# Nanobody mutations against Shewanella Hfx-Cass5

The target was an integron cassette protein from Shewanella containing an Hfx-Cass5 domain; the sequence shown may cover only one domain. The site spanned helices and adjoining loops, with aromatic, small nonpolar and charged side chains.

Target: MEVIERVEILENNQLIVVLASGGDPSYQYIYREAAEVNWDNNLKAFKSPPPREWSHSDWFHHIIKVAKNCSINLSLNNETTWVNIPNNVKEQMLVCKNT

Starting nanobody: EVQLVESGGGLVQPGGSLRLSCVGSGRLFRYSDVGWYRQAPGQEPEFLARITYFEKITYADSVKGRFTISRDLAKSTVYLQMDYLKPEDTAVYYCNAESKAGGWDAWGQGTQVTVSS

The predicted pose of the binder on its target:
């Protein structure tokens, strides 16, 4: 279980999901899913490209699913910080898309 | 690259059932939207059902209540359960996979469904 410390939209419009633990070096291998989710070891975060047709909330849920396919379970909590995330986008990110 | 193979078609009597399978190869299949379409000779293709990557399901009115789409990610397979089949359902059935994030799409080669007495 990996706790999400921060969710942030960067100035270049990329979404990052920063891990409270600082992650693990093996997280770099997420690129093998070929799903445009990468591990940034300097930011200690999973990172999307700038959105094309998907919204930032779609990319957020995609990051969680790609990580889960790599056996990395990401979770939000009450201490998660939200940087440069409009309230409506945050609400969309908080919707659980399990089935 | 994603490749799709349909199966499960065949001859069935009216009122019968068939389950079609769309097996996707390639790692990106699990991140795709998958749809079922059919085409009878001399007709335009008809949309039937779609399950999105985020698991939203949509049906065409013509099949709602009779067809059920589902997805098994562990088997890389999307199913179309077809119940209460009618002669009008006779067609070649195709699956399609696409990703808005990845800018790609793929089609299967089709499987024949024939509903006849």
């Amino acid at each position: 279980m990996e706790v999400i410390e921060r969710v942030e939209i960067l100035e270049n419009n990329q979404l990052i999901v920063v891990l409270a633990s600082g992650g693990d070096p093996s997280y770099q291998y997420i690129y093998r899913e070929a799903a445009e989710v990468n591990w940034d070891n300097n930011l200690k975060a999973f990172k999307s490209p700038p959105p094309r047709e998907w919204s930032h909330s779609d990319w957020f849920h995609h990051i969680i699913k790609v990580a889960k396919n790599c056996s990395i379970n990401l979770s939000l909590n009450n201490e998660t910080t939200w940087v440069n995330i409009p309230n409506n986008v945050k609400e969309q990110m908080l919707v659980c898309k399990n089935t | 690259e994603v490749q799709l193979v349909e199966s499960g078609g065949g001859l069935v009597q009216p009122g019968g059932s068939l389950r079609l399978s769309c097996v996707g190869s390639g790692r990106l299949f699990r991140y795709s939207d998958v749809g079922w379409y059919r085409q009878a000779p001399g007709q335009e293709p008809e949309f039937l059902a779609r399950i999105t990557y985020f698991e939203k399901i949509t049906y065409a009115d013509s099949v709602k209540g009779r067809f059920t789409i589902s997805r098994d990610l562990a088997k890389s397979t999307v199913y179309l359960q077809m119940d209460y089949l009618k002669p009008e359902d006779t067609a070649v059935y195709y699956c399609n996979a696409e990703s808005k994030a990845g800018g790609w799409d793929a089609w299967g080669q089709g499987t024949q469904v024939t509903v006849s007495s």

Numbering is sequential along each chain rather than by an antibody scheme. All structures and binding effects were computed, and none was measured. Each step mutated the best design so far, called the parent, and was compared with it.

## Step 1: G102I/D105E

In the binder's CDR3, Gly102 only grazed target Glu36 and Arg52, and Asp105 made no lasting contact. The double mutant was predicted to bind more tightly and became the parent. Ile102 packed against target Ala35, Glu105 stayed free, and binder Ala101 lost contact with target Trp59. Added nonpolar packing may explain the gain, although neither mutation was tried alone.

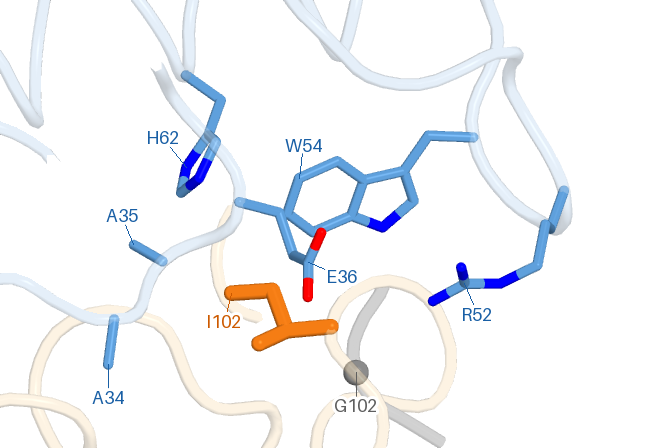
G102I near target Ala35, Glu36 and Arg52, with the old side chain gray, the new one orange and target residues blue. Throughout, dashed lines are the polar contacts of just the one model drawn; the text goes by what most predictions agree on, which may be fewer bonds.

## Step 2: Y31W/Y53N

Binder Tyr31 (CDR1) hydrogen-bonded to target Glu33 and Asn69 and lay against Ala35, His62 and Val66. Binder Tyr53 (CDR2) packed against target Trp54, His62 and Lys65, also hydrogen-bonding to His62. Predicted binding was much weaker, with no reliable placement of the nanobody. Both phenolic hydroxyls were gone, and either substitution could have been responsible.

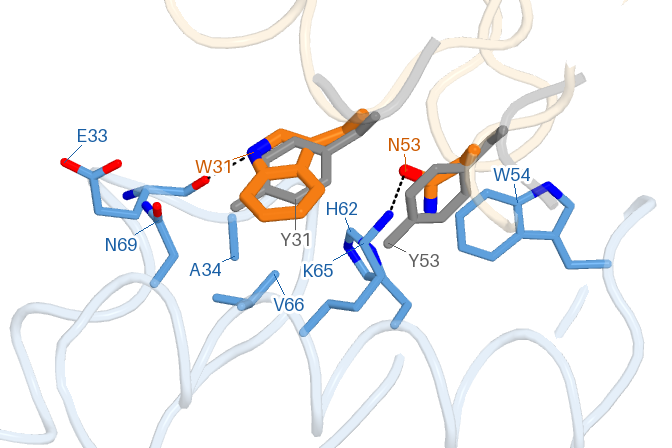
Y31W/Y53N with target Glu33, Trp54, His62 and Asn69.

## Step 3: L28F/E55Q

Binder Leu28 (CDR1) rested on target Ala35, while binder Glu55 (CDR2) had no steady partner. The pair was predicted to be strongly deleterious, leaving the binding mode uncertain. A rigid ring may have fitted poorly in leucine's place, but the lost charge could also have mattered.

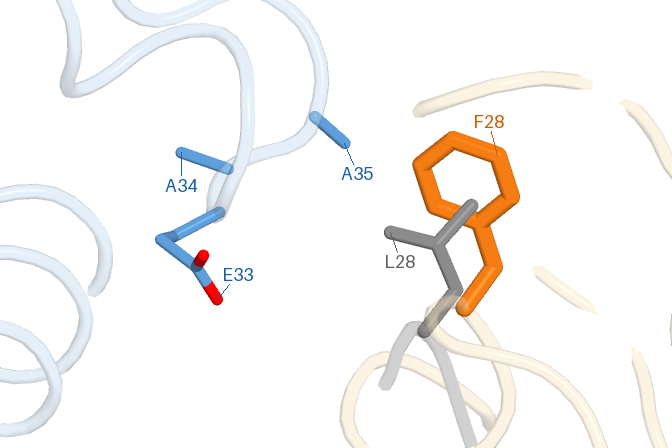
L28F beside target Glu33, Ala34 and Ala35.

## Step 4: R27E/Y31H

Binder Arg27 (CDR1) brushed target Arg32 and Glu33, and binder Tyr31 linked target Glu33 and Asn69. This variant was predicted to bind far more weakly and could not be placed with confidence. Glutamate might repel target Glu33, and histidine might fall short of tyrosine's partners.

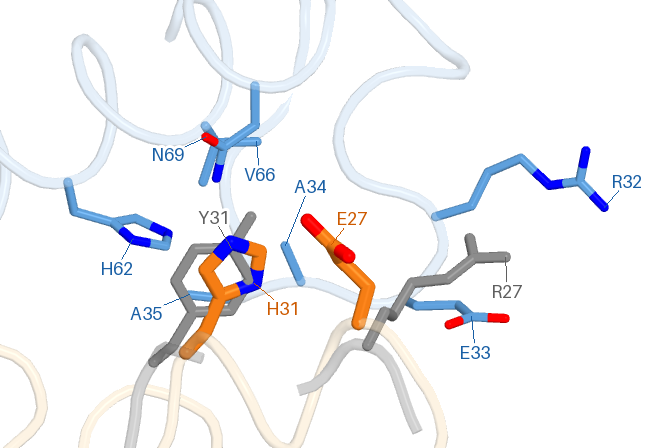
R27E/Y31H near target Arg32, Glu33 and Asn69.

## Step 5: R30K/Y53H

Binder Arg30 (CDR1) packed against and hydrogen-bonded to target Asn69; binder Tyr53 sat against target Trp54, His62 and Lys65. The prediction was for much weaker binding, without a dependable structure. Charge at one position and aromaticity at the other were kept, suggesting that those properties alone were insufficient.

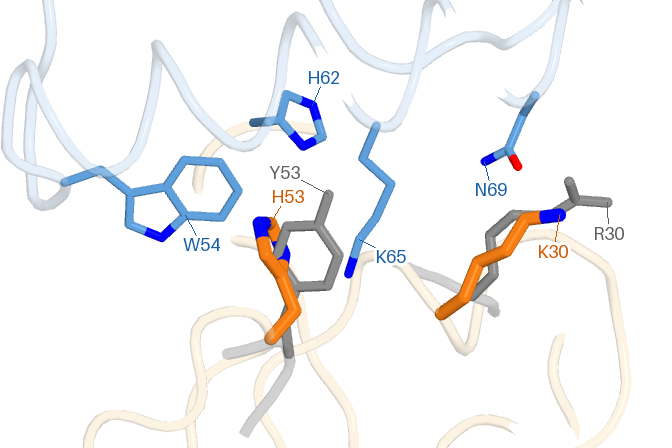
R30K/Y53H with target Trp54, His62, Lys65 and Asn69.

## Step 6: Y31A

This mutation trimmed binder Tyr31, which bonded to target Glu33 and Asn69 and covered Val66, to a methyl group. It was predicted to be highly deleterious, and no convincing complex emerged. Alanine offers neither ring nor hydroxyl, so it presumably gave up both packing and hydrogen bonds.

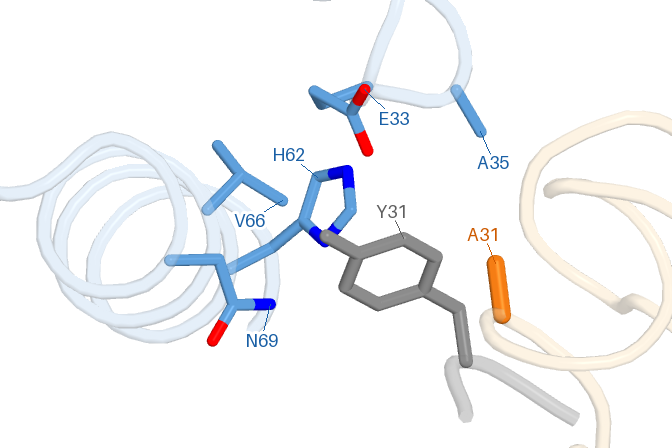
Y31A facing target Glu33, His62, Val66 and Asn69.

## Step 7: L28I

Binder Leu28, touching target Ala35, was exchanged for its isomer. Binding was predicted to weaken sharply, with the nanobody's position unresolved. That small contact hardly explains the effect; branching nearer the backbone may have disturbed CDR1.

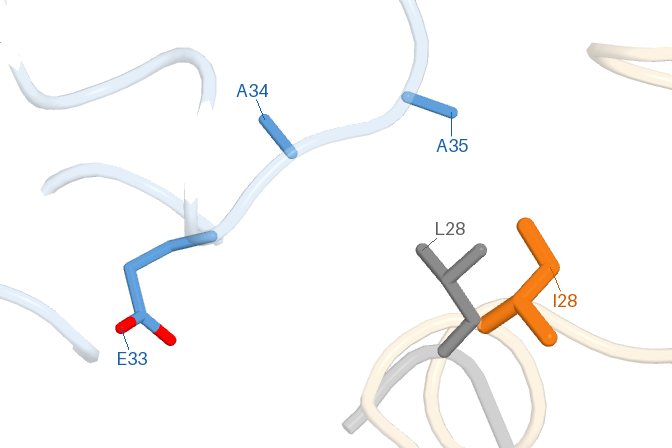
L28I near target Ala34 and Ala35.

## Step 8: S99Y/A101P

In the binder's CDR3, Ser99 skimmed target Trp54, while Ala101 packed against it and made a backbone hydrogen bond to target Arg52. The combination was predicted to be beneficial and was carried forward.

Tyr99 packed against target Ala35 and Glu36, hydrogen-bonding to the backbone of the former and to the latter. Pro101 met target Trp54 and Trp59 but lacked the Arg52 bond. Binder Leu28, Arg30 and Lys100 also lost interactions with target Ala35, Asn69 and Glu53, respectively. The new contacts, perhaps with a stiffer loop, apparently outweighed these losses, though the two contributions were not separated.

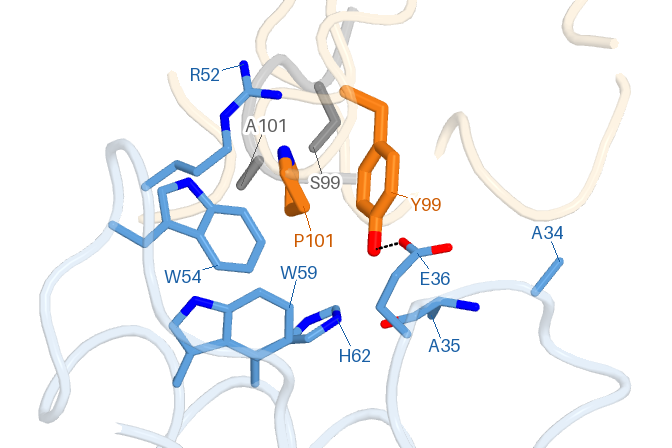
S99Y/A101P among target Ala35, Glu36, Trp54 and Trp59.

## Step 9: F54S

Binder Phe54 (CDR2) lay against target Trp54 and Asp58. With serine there, the nanobody was predicted to bind much more weakly and had no well-defined orientation. A small polar side chain probably could not replace the ring's packing against tryptophan.

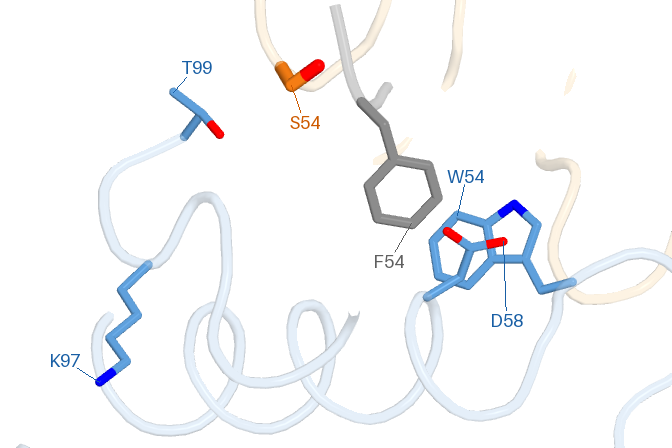
F54S beside target Trp54 and Asp58.

## Step 10: F54E

Glutamate replaced the same binder ring beside target Trp54 and Asp58. A strongly deleterious effect was predicted, again without a trustworthy complex. Besides removing aromatic packing, the mutation may have introduced repulsion from target Asp58.

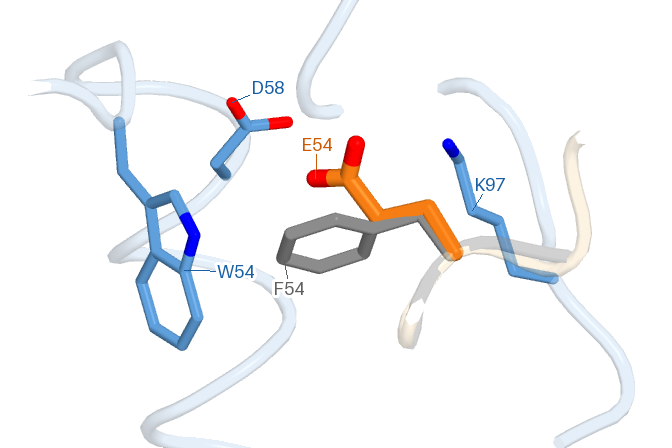
F54E overlaid on the parent's pose, near target Trp54 and Asp58.

## Step 11: P101W

Binder Pro101 nestled against target Trp54 and Trp59. The tryptophan variant was predicted to bind far more weakly. Trp101 kept both contacts, reached target Ala35 and Glu36 and made a backbone hydrogen bond to Arg52, while binder Phe54 gained target Lys65 and Lys97. However, binder Tyr99 lost both hydrogen bonds and its packing on target Ala35, suggesting that the bulky indole competed for its space.

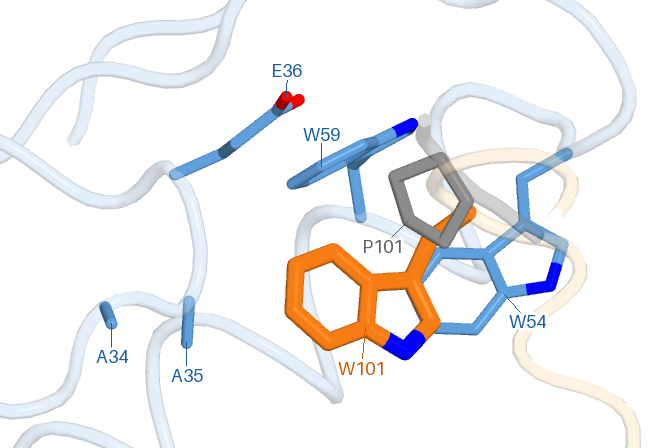
P101W with target Ala35, Glu36, Trp54 and Trp59.

## Step 12: W104T

Binder Trp104 (CDR3) had no persistent contact with the target. Threonine was predicted to tighten binding, and this variant became the parent.

Thr104 also stayed clear of the target, but the interface shifted. Binder Leu28 and Tyr31 gained packing on target Ala34, with Tyr31 leaving Ala35, and binder Tyr99 traded target Glu36 for a hydrogen bond to His62. The effect was probably indirect, perhaps through the conformation of CDR3.

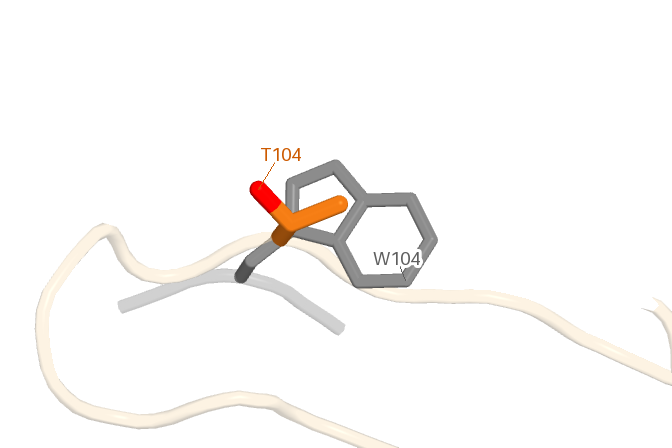
W104T, with no target residue close enough to be drawn.

## Step 13: Y53S/I102S

Binder Tyr53 contacted target Trp54, His62 and Lys65, and binder Ile102 covered target Ala35 and Glu36. Together the serines were predicted to be very deleterious. Ser53 made only a backbone hydrogen bond to target Lys65, and Ser102 scarcely reached target Glu36 and Arg52. Binder Glu98 also came close to the like-charged target Glu53. Lost packing at both positions was a likely cause.

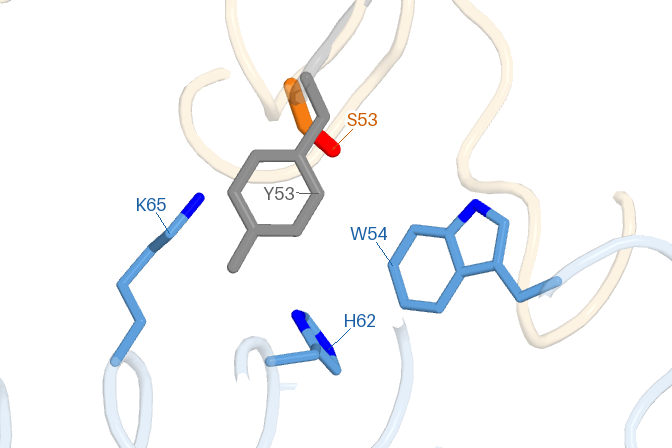
Y53S near target Trp54, His62 and Lys65.

## Step 14: Y31F

Binder Tyr31 still hydrogen-bonded to target Glu33 and Asn69, and now packed against Glu33, Ala34, His62, Lys65 and Val66. Removing its hydroxyl gave much weaker predicted binding. Phe31 packed against target Ala35, His62 and Val66 but made neither bond. Binder Leu28 also lost target Ala34, and binder Tyr99 lost target His62. The hydroxyl thus appeared to position the surrounding interface as well.

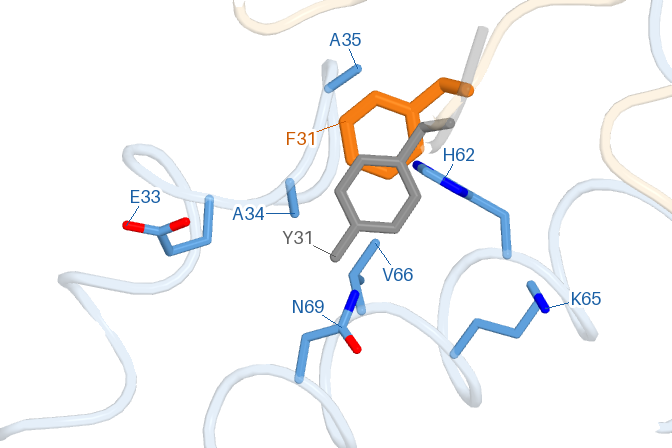
Y31F among target Glu33, His62, Val66 and Asn69.

## Step 15: Y53D/K100N

Binder Tyr53 was hydrogen-bonded to target His62, while binder Lys100 (CDR3) formed a salt bridge with target Glu53 and leaned on Trp54. The variant was predicted to bind much more weakly, and its placement was unreliable. Losing the ring, the salt bridge or both could account for this.

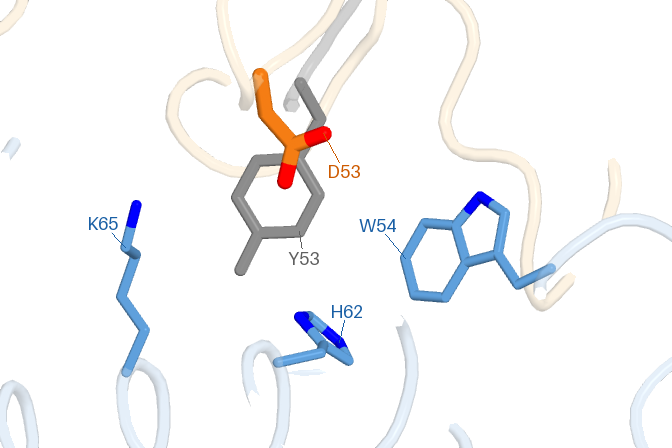
Y53D laid onto the parent's pose, with target Trp54, His62 and Lys65.

## Step 16: R30L/Y53W

Binder Arg30 lay against target Asn69, and binder Tyr53 against target Trp54, His62 and Lys65. These mutations were predicted to be severely deleterious, yielding no credible binding mode. Tryptophan may not have reproduced tyrosine's fit and hydrogen bond, though leucine could share the blame.

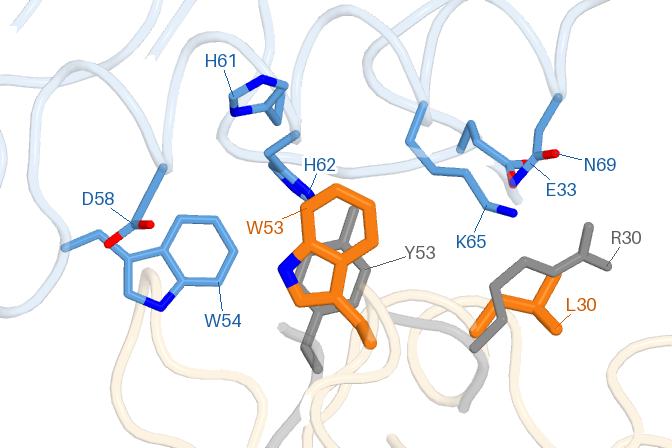
R30L/Y53W with target Trp54, His62, Lys65 and Asn69.

## Step 17: E55Y/K100H

Binder Glu55 hardly reached target Thr99, whereas binder Lys100 paired with target Glu53 and touched Trp54. Predicted binding weakened greatly. Tyr55 packed against target Thr99, and His100 kept target Trp54 and made a backbone hydrogen bond to Arg52. The salt bridge disappeared, a plausible cost of the shorter, mostly neutral histidine, but that mutation was not isolated.

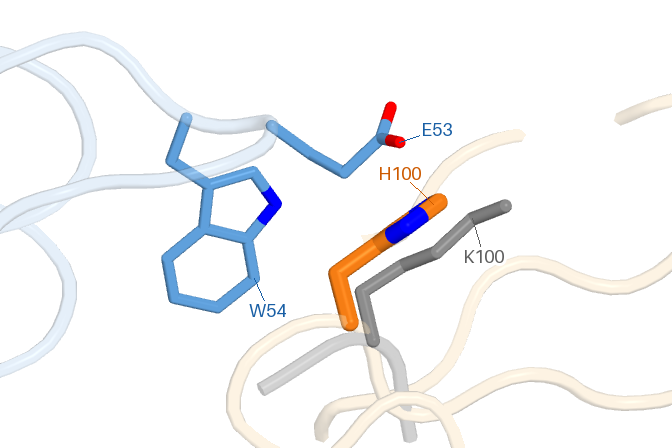
K100H beside target Glu53 and Trp54.

## Step 18: Y53D/F54L

Binder Tyr53 and Phe54 both packed against target Trp54, with the former also meeting His62 and Lys65 and the latter Asp58. Replacing both was predicted to be strongly deleterious and left the complex ill-defined. CDR2 had probably lost too much aromatic surface.

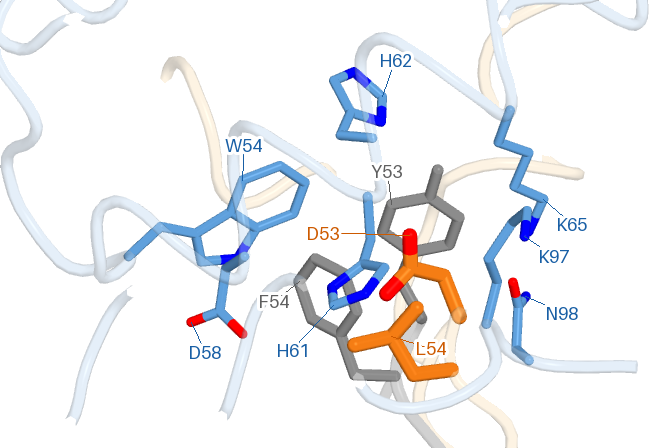
Y53D/F54L near target Trp54, Asp58, His62 and Lys65.

## Step 19: Y53F

This mutation kept the ring of binder Tyr53 but removed the hydroxyl, its likely hydrogen-bonding group toward target His62. The nanobody was predicted to bind far more weakly and could not be positioned reliably. The ring alone seemed insufficient, consistent with every earlier variant at this position.

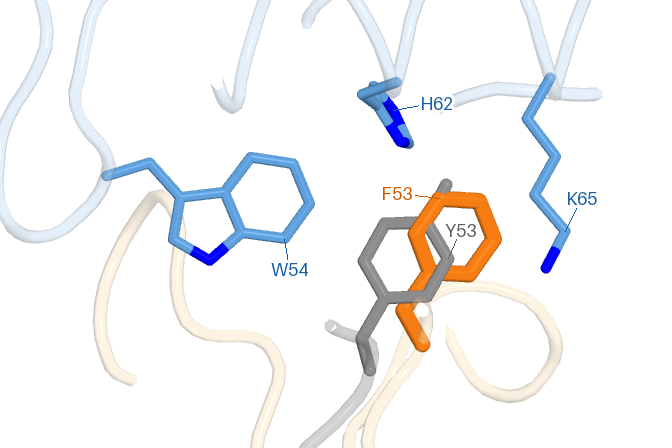
Y53F with target Trp54, His62 and Lys65.

## The resulting design

The best design came from step 12 and carried S99Y/A101P/G102I/W104T/D105E, all in CDR3. It was predicted to bind much more tightly than the starting nanobody, with a confidently modelled interface.

Final nanobody: EVQLVESGGGLVQPGGSLRLSCVGSGRLFRYSDVGWYRQAPGQEPEFLARITYFEKITYADSVKGRFTISRDLAKSTVYLQMDYLKPEDTAVYYCNAEYKPIGTEAWGQGTQVTVSS

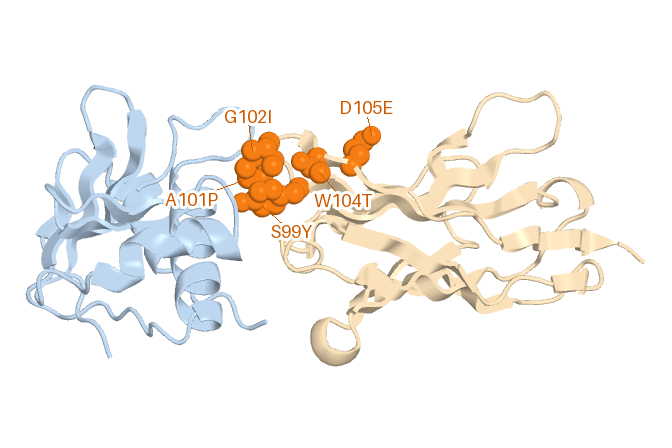
The final complex, with the target pale blue, the binder pale orange and side chains that differ from the start as orange spheres.

## What the target wants from a binder

The predictions favored tyrosine at binder positions 31 and 53, the first bonding to target Glu33 and Asn69 and the second to His62. Even phenylalanine was a poor substitute for either. They also favored binder Phe54 against target Trp54 and Asp58, and Leu28 beside target Ala34.

In CDR3, the preferred binder had Tyr99 bonding to target His62 and the Ala35 backbone, a compact Pro101 against target Trp54 and Trp59, and a nonpolar Ile102 over target Ala35 and Glu36. Binder Lys100 and Arg27 supplied positive charges for target Glu53 and Glu33. Support for these residues came largely from paired mutations, so their individual importance remained uncertain.

The predictions argued against serine or glutamate at binder position 54, isoleucine at 28 and tryptophan at 101, where extra contacts came at a neighbour's expense. They preferred threonine to tryptophan at 104, showing that a residue away from the target could still matter.